# Nanobody variants against a DUF2493 domain-containing protein

The target was a DUF2493 domain-containing protein from metagenomes, possibly a single domain of it.

Target sequence: MRMRVLICGSRNWKEEDVIPEYRIEEYIKTLPPNAVIVHGAAPGADTVADRVARERGHTVIEFKANWTLYGDAAGPIRNQEMLDIGKPDRVVAFHEDIVNSVGTKDMIARARKAMLPVEMFNG

Starting nanobody, numbered sequentially rather than by an antibody scheme: QVQLVESGGGLVQSGDSLRLSCTASGRISSIDIMGWYRQAPGKRRELVADIWIGGFIVYADSVKGRFTISRDNTKDTVYLQMNSLKPEDTAVYYCNAFLLSGSVQYWGKGTQVTVSS

Computed backbone of the complex, before any changes:
């Protein structure tokens, strides 16, 4: 059985910032080699996770928000698609201030409603 | 080391109301999310309602418009007002507290809600 991990987080976790990249990389290193990485193709944490996962040979499933079609609802719709189609076993968030976030908070709320384990890293 | 104590469960008839409460005690810094979950015999536990410290609220689709979650941060207490109860609401209702720091959660022991026709 292949582990399926949804990674989300802050748009502010940039590759040039050593600590954010290190935390995402260290997390992905703990996963089985055949694990599947699901993410929302956002700037920041998603982009770091995409690069690290691909460099390590993981299967990556990307869900882009369709802002043209859905406008401000695109993020929440994409987050639900990640659960419904991506079928993750858990959700892992990398964000400096989840309580005051918008997209990461939405993703966590959806994960909890789906009874999925959630793990958070905040710096 | 957070303990959650639920109260307010019972046996009621279809259409009745109940109010559940849950108080957190112990060594408490900040509880980011408090919520109610339920589990009927032979079924998986499911979310009923979550309330975040900032006031953000999530409901299961099956209870929207009938149930109201609220929170008293001065008492570390969460409430669930359950109106227009149906037999399908019959379950053990569990209080949950989630601390984002460390990704730690605590569960209460549960309180039985039984709704007869």
């Amino acid at each position: 059985m292949r582990m399926r991990v949804l990674i989300c987080g802050s748009r502010n976790w940039k590759e040039e910032d050593v600590i954010p990249e290190y935390r995402i990389e260290e997390y992905i290193k703990t996963l089985p080699p055949n694990a599947v990485i699901v993410h929302g193709a956002a700037p920041g944490a998603d982009t770091v996770a995409d690069r690290v996962a691909r460099e390590r040979g993981h299967t990556v499933i990307e869900f882009k928000a369709n802002w043209t079609l859905y406008g401000d609802a695109a993020g929440p719709i994409r987050n639900q698609e990640m659960l419904d189609i991506g079928k993750p076993d858990r959700v892992v968030a990398f964000h400096e201030d989840i309580v005051n976030s918008v997209g990461t908070k939405d993703m966590i709320a959806r994960a909890r409603k789906a009874m999925l384990p959630v793990e958070m890293f905040n710096g | 080391q957070v303990q959650l104590v639920e109260s307010g469960g019972g046996l009621v008839q279809s259409g009745d109301s109940l109010r559940l409460s849950c108080t957190a005690s112990g060594r408490i810094s900040s509880i980011d999310i408090m919520g109610w979950y339920r589990q009927a015999p032979g079924k998986r536990r499911e979310l009923v309602a979550d309330i975040w410290i900032g006031g953000f609220i999530v409901y299961a689709d099956s209870v929207k418009g009938r149930f109201t979650i609220s929170r008293d941060n001065t008492k570390d207490t969460v409430y669930l007002q359950m109106n227009s109860l149906k037999p399908e609401d019959t379950a053990v209702y569990y209080c949950n507290a989630f601390l984002l720091s460390g990704s730690v959660q605590y569960w209460g022991k549960g309180t039985q809600v039984t709704v007869s026709s």

All structures and binding effects here were predicted by computation, and none was measured.

## 1. M34→N and W52→F

In the binder's CDR1, M34 had no steady target contact, while W52 in CDR2 lay against target I98, K105 and I108. The modelled interaction got weaker, so the starting design remained the parent sequence.

N34 also made no steady contact. F52 kept target K105 and I108 and reached A109 but lost I98, and binder F98 picked up target V118. The smaller ring may have covered this patch less well, although a polar residue at 34 could also have disturbed the nanobody's core.

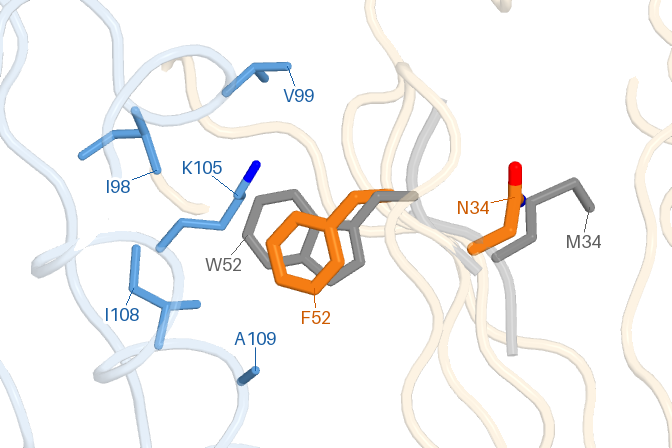
W52→F and M34→N near target I98, K105, I108 and A109, with old side chains gray, new ones orange and target residues blue. These views use one predicted model apiece and draw its polar contacts as dashes; the text follows the consensus of the predictions, so the two can differ.

## 2. L100→I

Binder L100, in CDR3, rested on target I98 and M120. With isoleucine there, the modelled interface improved, and this variant became the parent sequence.

I100 kept those contacts and added target N122. Isoleucine is the same size as leucine but branches closer to the backbone, so the gain probably came from a better fit to this largely hydrophobic surface.

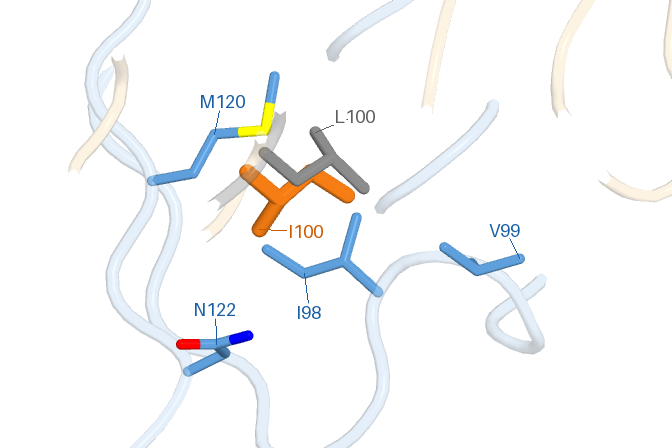
L100→I beside target I98, V99, M120 and N122.

## 3. D32→L and D50→Y

Binder D32 in CDR1 touched target V99, and D50 in CDR2 formed a salt bridge with target R112. The modelled interface deteriorated sharply, and both mutations were dropped.

No reliable binding arrangement was predicted. Replacing the arginine's acidic partner with a bulky, neutral ring was a plausible cause, but D32→L could have contributed.

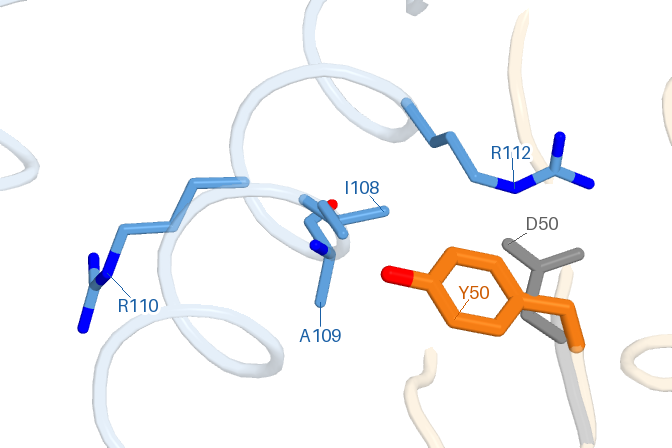
D50→Y laid onto the parent's pose, near target I108, A109, R110 and R112.

## 4. D50→E

This mutation lengthened the binder acid paired with target R112 by one methylene group. The modelled interaction became weaker, and the parent sequence kept D50.

E50 still formed the salt bridge, so the contacts did not explain the loss. The longer side chain may have fitted less comfortably among the neighbours it had in this parent.

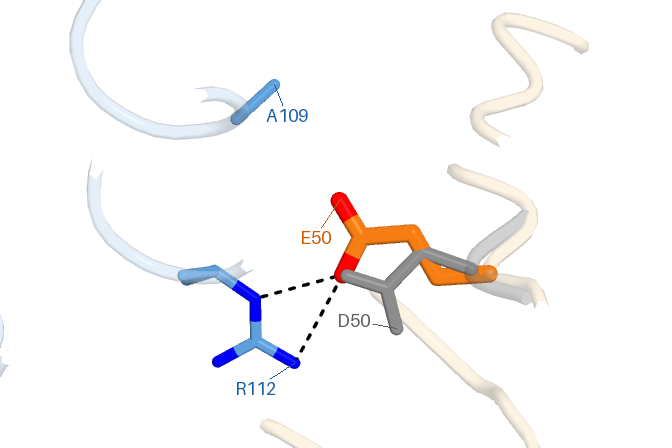
D50→E beside target A109 and R112.

## 5. W52→F, F98→K and I100→L

Binder W52 covered target I98, V99, K105 and I108. In CDR3, F98 lay against target R112 and M120, and I100 against target I98, M120 and N122. A much weaker modelled interaction followed, leaving the parent sequence unchanged.

The variant could not be placed on the target with confidence. Since F52 and L100 had coexisted in a defined complex in variant 1, suspicion fell on F98→K, which would bring a positive charge next to target R112.

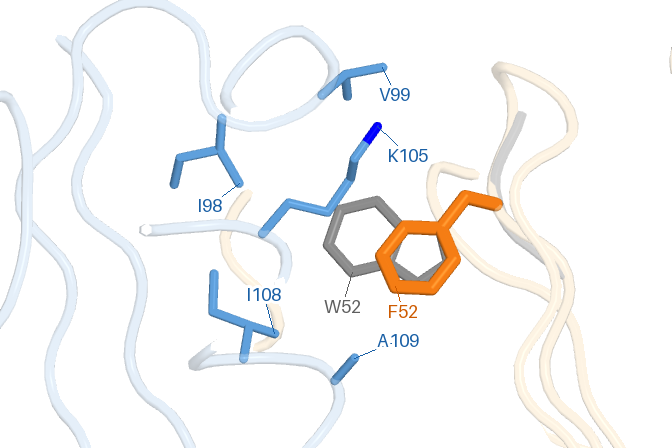
W52→F overlaid on the parent's pose, with target I98, V99, K105, I108 and A109.

## 6. D32→W, D50→W and W52→G

Binder D32 touched target V99, D50 paired with target R112, and W52 spanned target I98, V99, K105 and I108. The modelled interface deteriorated severely, and the variant was set aside.

Its position on the target was uncertain. Removing both the acid at 50 and the aromatic surface at 52 probably cost too much, though the three effects could not be separated.

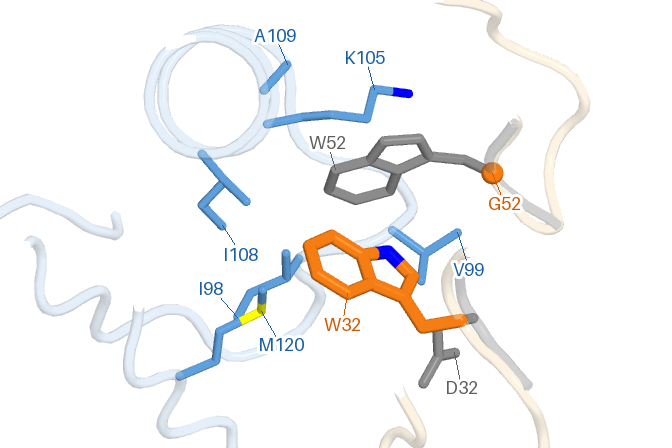
D32→W and W52→G on the parent's pose, near target I98, V99, K105, I108 and M120.

## 7. D32→E, Y59→E and I100→T

Binder D32 contacted target V99, Y59 in CDR2 made a backbone hydrogen bond to target K113, and I100 sat on target I98, M120 and N122. Together the mutations made the modelled interaction far weaker, and none was kept.

E32 still touched target V99, but E59 only grazed target K113, and T100 only grazed target M120 and N122. Binder W52 lost target V99, while F98 gained target V118. Threonine branches like isoleucine but is smaller and polar, so poorer packing at 100 may have combined with the lost hydrogen bond at 59.

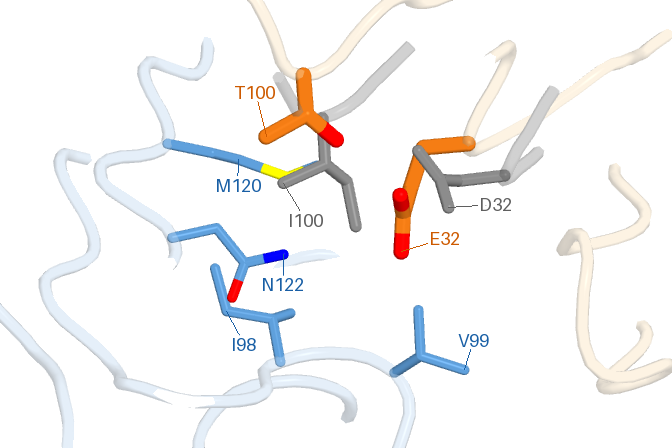
I100→T and D32→E beside target I98, V99, M120 and N122.

## 8. D50→S, Y59→N and S103→A

Binder D50 and Y59 engaged target R112 and K113, respectively. S103 in CDR3 touched target E119 and hydrogen-bonded to the backbone of target M120. The modelled interface deteriorated greatly, so the parent sequence stood.

No dependable complex emerged. Serine at 50 lacked the negative charge and alanine at 103 lacked the hydroxyl, so the loss of polar anchors was a reasonable, unproven explanation.

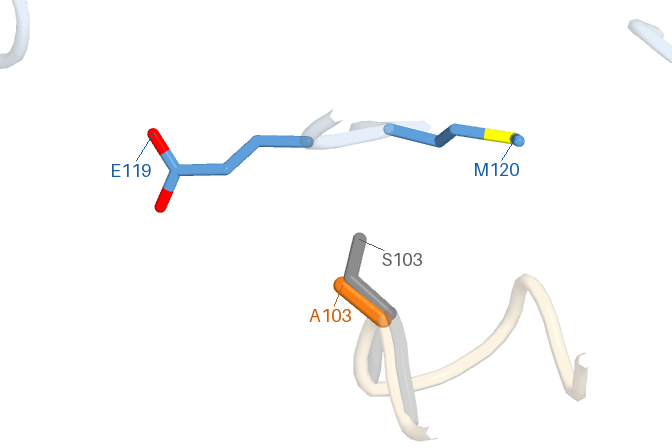
S103→A superimposed on the parent's pose, beside target E119 and M120.

## 9. I33→W, I100→L and S103→K

In CDR1, binder I33 leaned on target R112. I100 contacted target I98, M120 and N122, and S103 met target E119 and the M120 backbone. The modelled interaction got much weaker, and the mutations were discarded.

The prediction gave no trustworthy placement. L100 had been tolerated in the starting design, which pointed toward crowding by the much larger W33 or K103.

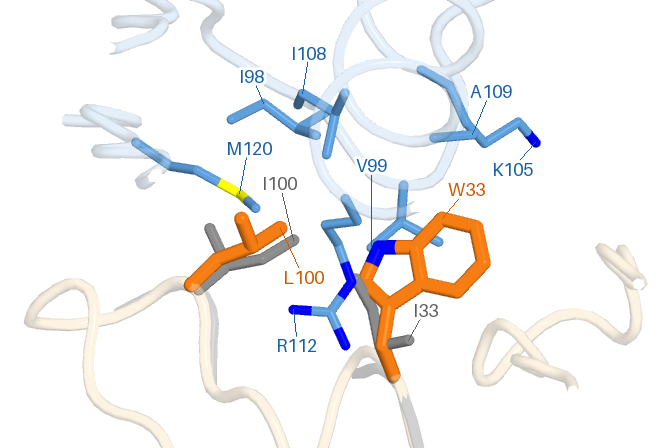
I100→L and I33→W on the parent's pose, near target I98, I108, R112 and M120.

## 10. I33→Q, F56→L and S103→W

Binder I33 touched target R112, F56 in CDR2 lay on target K105 and A109, and S103 sat against target E119 and M120. This combination brought a large deterioration in the modelled interface and was not carried forward.

The binding arrangement was unresolved. Tryptophan may have been too large for a site so near the target backbone, but the added polarity at 33 and the lost ring at 56 were also candidates.

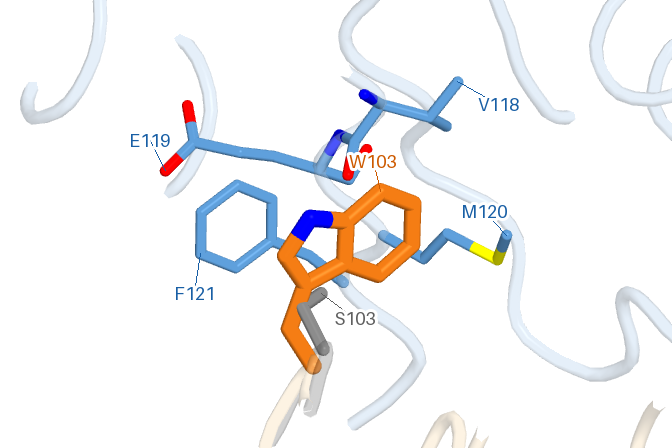
S103→W laid onto the parent's pose, beside target V118, E119, M120 and F121.

## 11. F98→L and G102→R

Both positions were in the binder's CDR3, where F98 contacted target R112 and M120 and G102 had no steady target contact. The modelled interaction got stronger, and both mutations joined I100 in the parent sequence.

L98 kept the same partners, and R102 made no steady contact. Binder S103 now also nestled against target M120, while W52 and I53 lost target V99. The smaller leucine may have let CDR3 settle against the target strand, although arginine could also have altered the loop's shape.

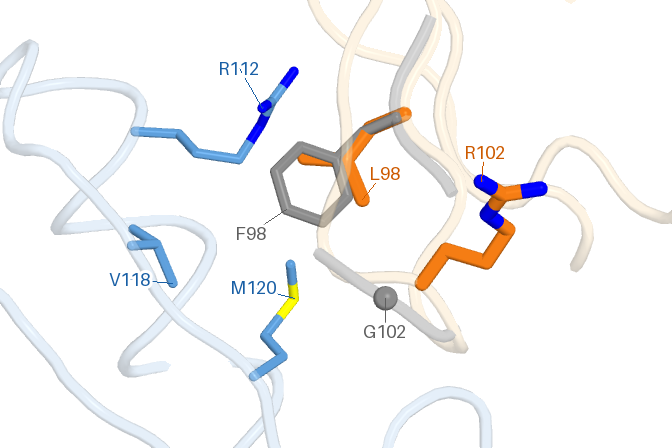
F98→L and G102→R near target R112, V118 and M120.

## 12. I33→L, L98→R and I100→V

Binder I33 and L98 both touched target R112, with L98 also on target M120. I100 covered target I98, M120 and N122. The modelled interface deteriorated markedly, and the parent sequence was retained.

No convincing complex was predicted. As with lysine in variant 5, a positive charge at binder position 98 may have been repelled by target R112, but neither mutation was tested alone.

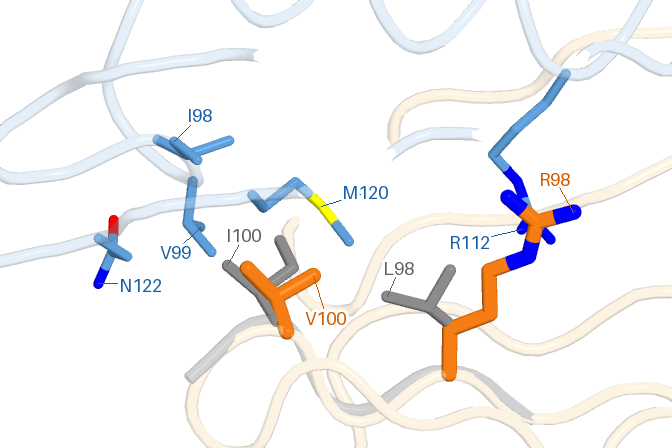
I100→V and L98→R on the parent's pose, with target I98, V99, R112, M120 and N122.

## 13. I33→V, D50→E and Q105→D

All three binder residues met target R112: I33 through packing, D50 through a salt bridge and Q105, in CDR3, only marginally. The modelled interface improved, making this variant the new parent sequence.

V33 only brushed target R112, while E50 kept the salt bridge and D105 formed another. Binder V58 also gained contact with target K113. Extra negative charge around the arginine was a likely benefit, though no mutation could be credited alone. Because D50→E had been unfavorable in variant 4, its effect may have depended on its surroundings, such as the smaller V33.

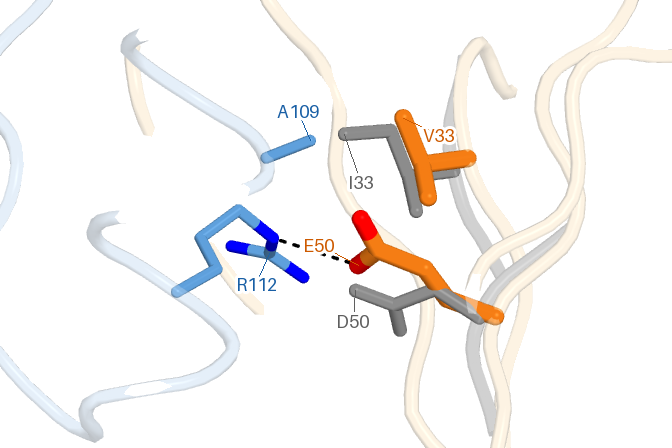
D50→E and I33→V beside target A109 and R112.

## 14. E50→D and L98→F

These mutations restored two starting residues, replacing binder E50, which paired with target R112, and L98, which touched target R112 and M120. The modelled interaction became far weaker, and neither reversion was kept.

D50 scarcely reached target R112, whereas F98 kept leucine's partners. Binder W52 traded target I98 for A109, I100 lost target N122, and S103 lost its packing on target M120. The binder seemed to have shifted, but either mutation could have been responsible.

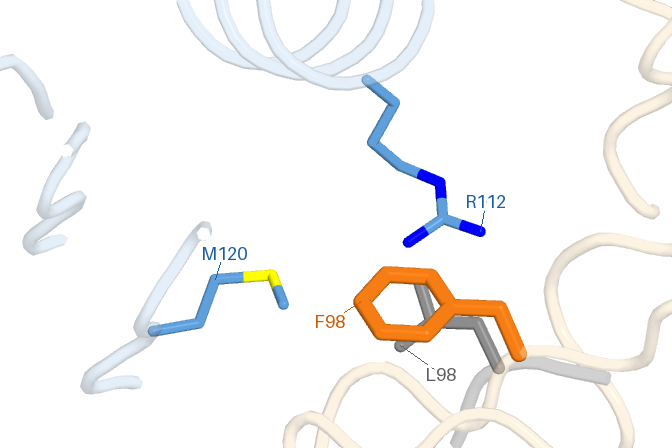
L98→F beside target R112 and M120.

## 15. L98→F

Here binder L98, against target R112 and M120, was changed while E50 stayed in place. The modelled interface deteriorated substantially, so leucine was retained.

F98 touched the same residues, but binder I100 again lost target N122 and S103 its packing on target M120. This mutation was thus enough to cause a large predicted loss without E50→D. The ring, accommodated in earlier parents, probably held CDR3 away from the strand in this one.

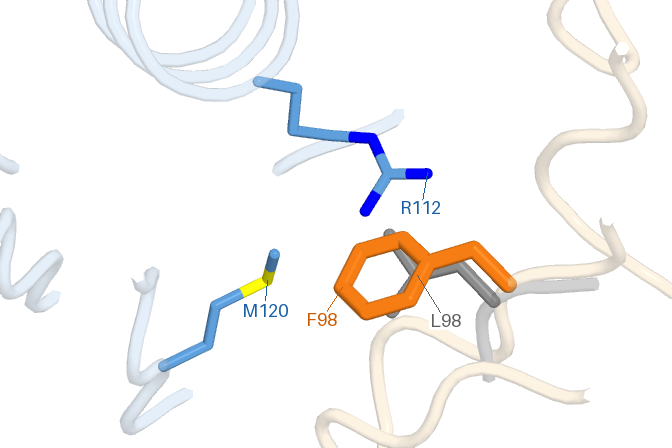
The single mutation L98→F, with target R112 and M120.

## 16. W52→Y, F56→D and D105→S

Binder W52 lay on target I98, K105 and I108, F56 on target K105 and A109, and binder D105 paired with target R112. The result was a much weaker modelled interaction, and the parent sequence did not change.

The variant had no well-defined position on the target. Reduced aromatic cover of the helix and removal of an acid could both have mattered.

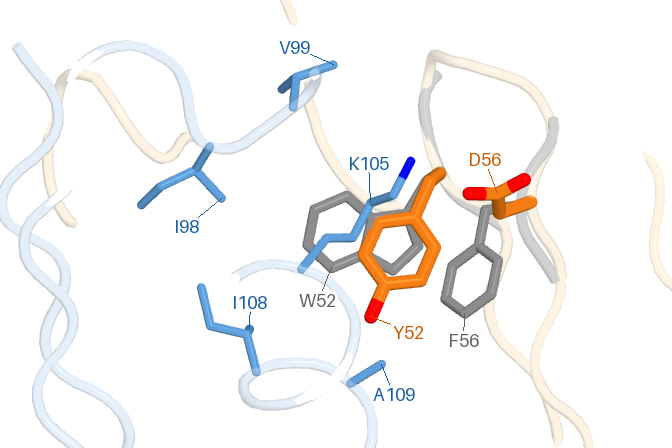
W52→Y and F56→D overlaid on the parent's pose, near target I98, K105, I108 and A109.

## 17. F56→I, I100→L and S103→G

Binder F56 touched target K105 and A109, I100 touched target I98, M120 and N122, and S103 both packed against and hydrogen-bonded to target M120. The modelled interface deteriorated steeply, and all three mutations were dropped.

No reliable placement was found. Glycine may have loosened CDR3 while the other mutations worsened the hydrophobic fit, but their shares were unknown.

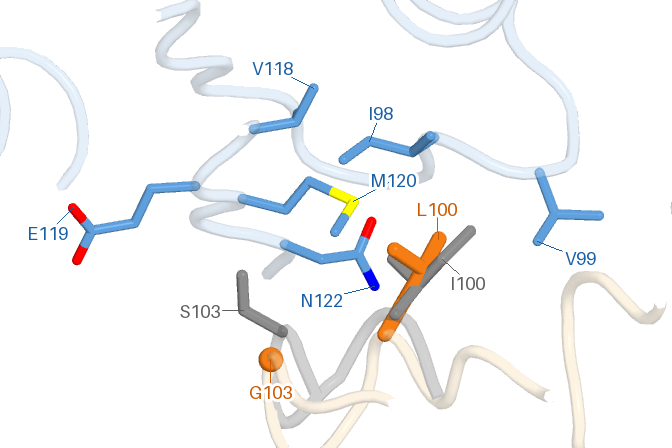
I100→L and S103→G on the parent's pose, near target I98, E119, M120 and N122.

## 18. V33→Y

Binder V33 made only glancing contact with target R112. With tyrosine, the modelled interaction got far weaker, and V33 stayed.

The complex could no longer be predicted with confidence. A large ring probably crowded the residues around the arginine, as tryptophan may have done in variant 9. A light contact did not necessarily mean spare room.

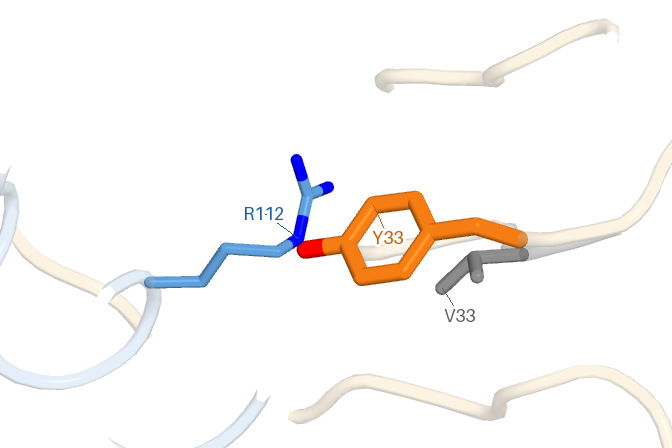
V33→Y superimposed on the parent's pose, beside target R112.

## 19. D105→R

This mutation reversed the charge of binder D105, a salt-bridge partner of target R112. The modelled interface deteriorated drastically, and the parent sequence kept its aspartate.

No credible arrangement was predicted. Neutral glutamine had been tolerated here earlier, so repulsion or crowding between the arginines probably added to the loss of the salt bridge.

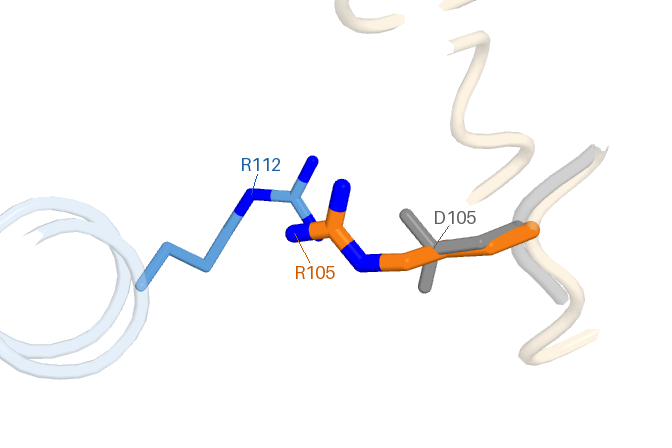
D105→R laid onto the parent's pose, beside target R112.

## What the predictions favored

The best design was variant 13, which carried I33→V, D50→E, F98→L, L100→I, G102→R and Q105→D. Its interface was predicted with confidence, and its modelled interaction was far stronger than that of the starting design.

Final sequence: QVQLVESGGGLVQSGDSLRLSCTASGRISSIDVMGWYRQAPGKRRELVAEIWIGGFIVYADSVKGRFTISRDNTKDTVYLQMNSLKPEDTAVYYCNALLISRSVDYWGKGTQVTVSS

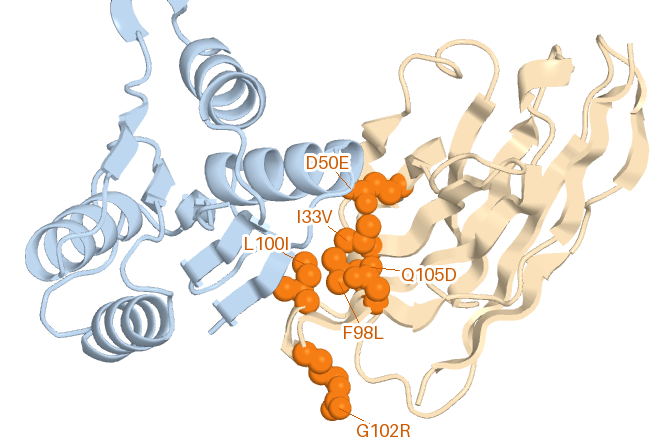
The whole final complex, with the target pale blue, the binder pale orange and side chains that differ from the start as orange spheres.

The predictions favored a binder organized around target R112, with acids at 50 and 105 and hydrogen bonds from Y37 and N96. Glutamate at 50 was part of the best design but was unfavorable when introduced alone earlier. Next to this site, target K113 was held by binder L47, V58, the Y59 backbone and a salt bridge from D61. Those residues, apart from Y59, were never varied.

On the target strand around M120, the models favored leucine at binder 98, isoleucine at 100 and a small hydrogen-bonding serine at 103. Aromatic W52 and F56 covered the helix around target K105, I108 and A109, although the evidence for them and for S103 came only from combined mutations.

The predictions argued most directly against arginine at binder 105, tyrosine at 33 and, in the final background, phenylalanine at 98. Combined mutations also suggested avoiding positive charge at 98, loss of the acid at 50 and bulky side chains at 103.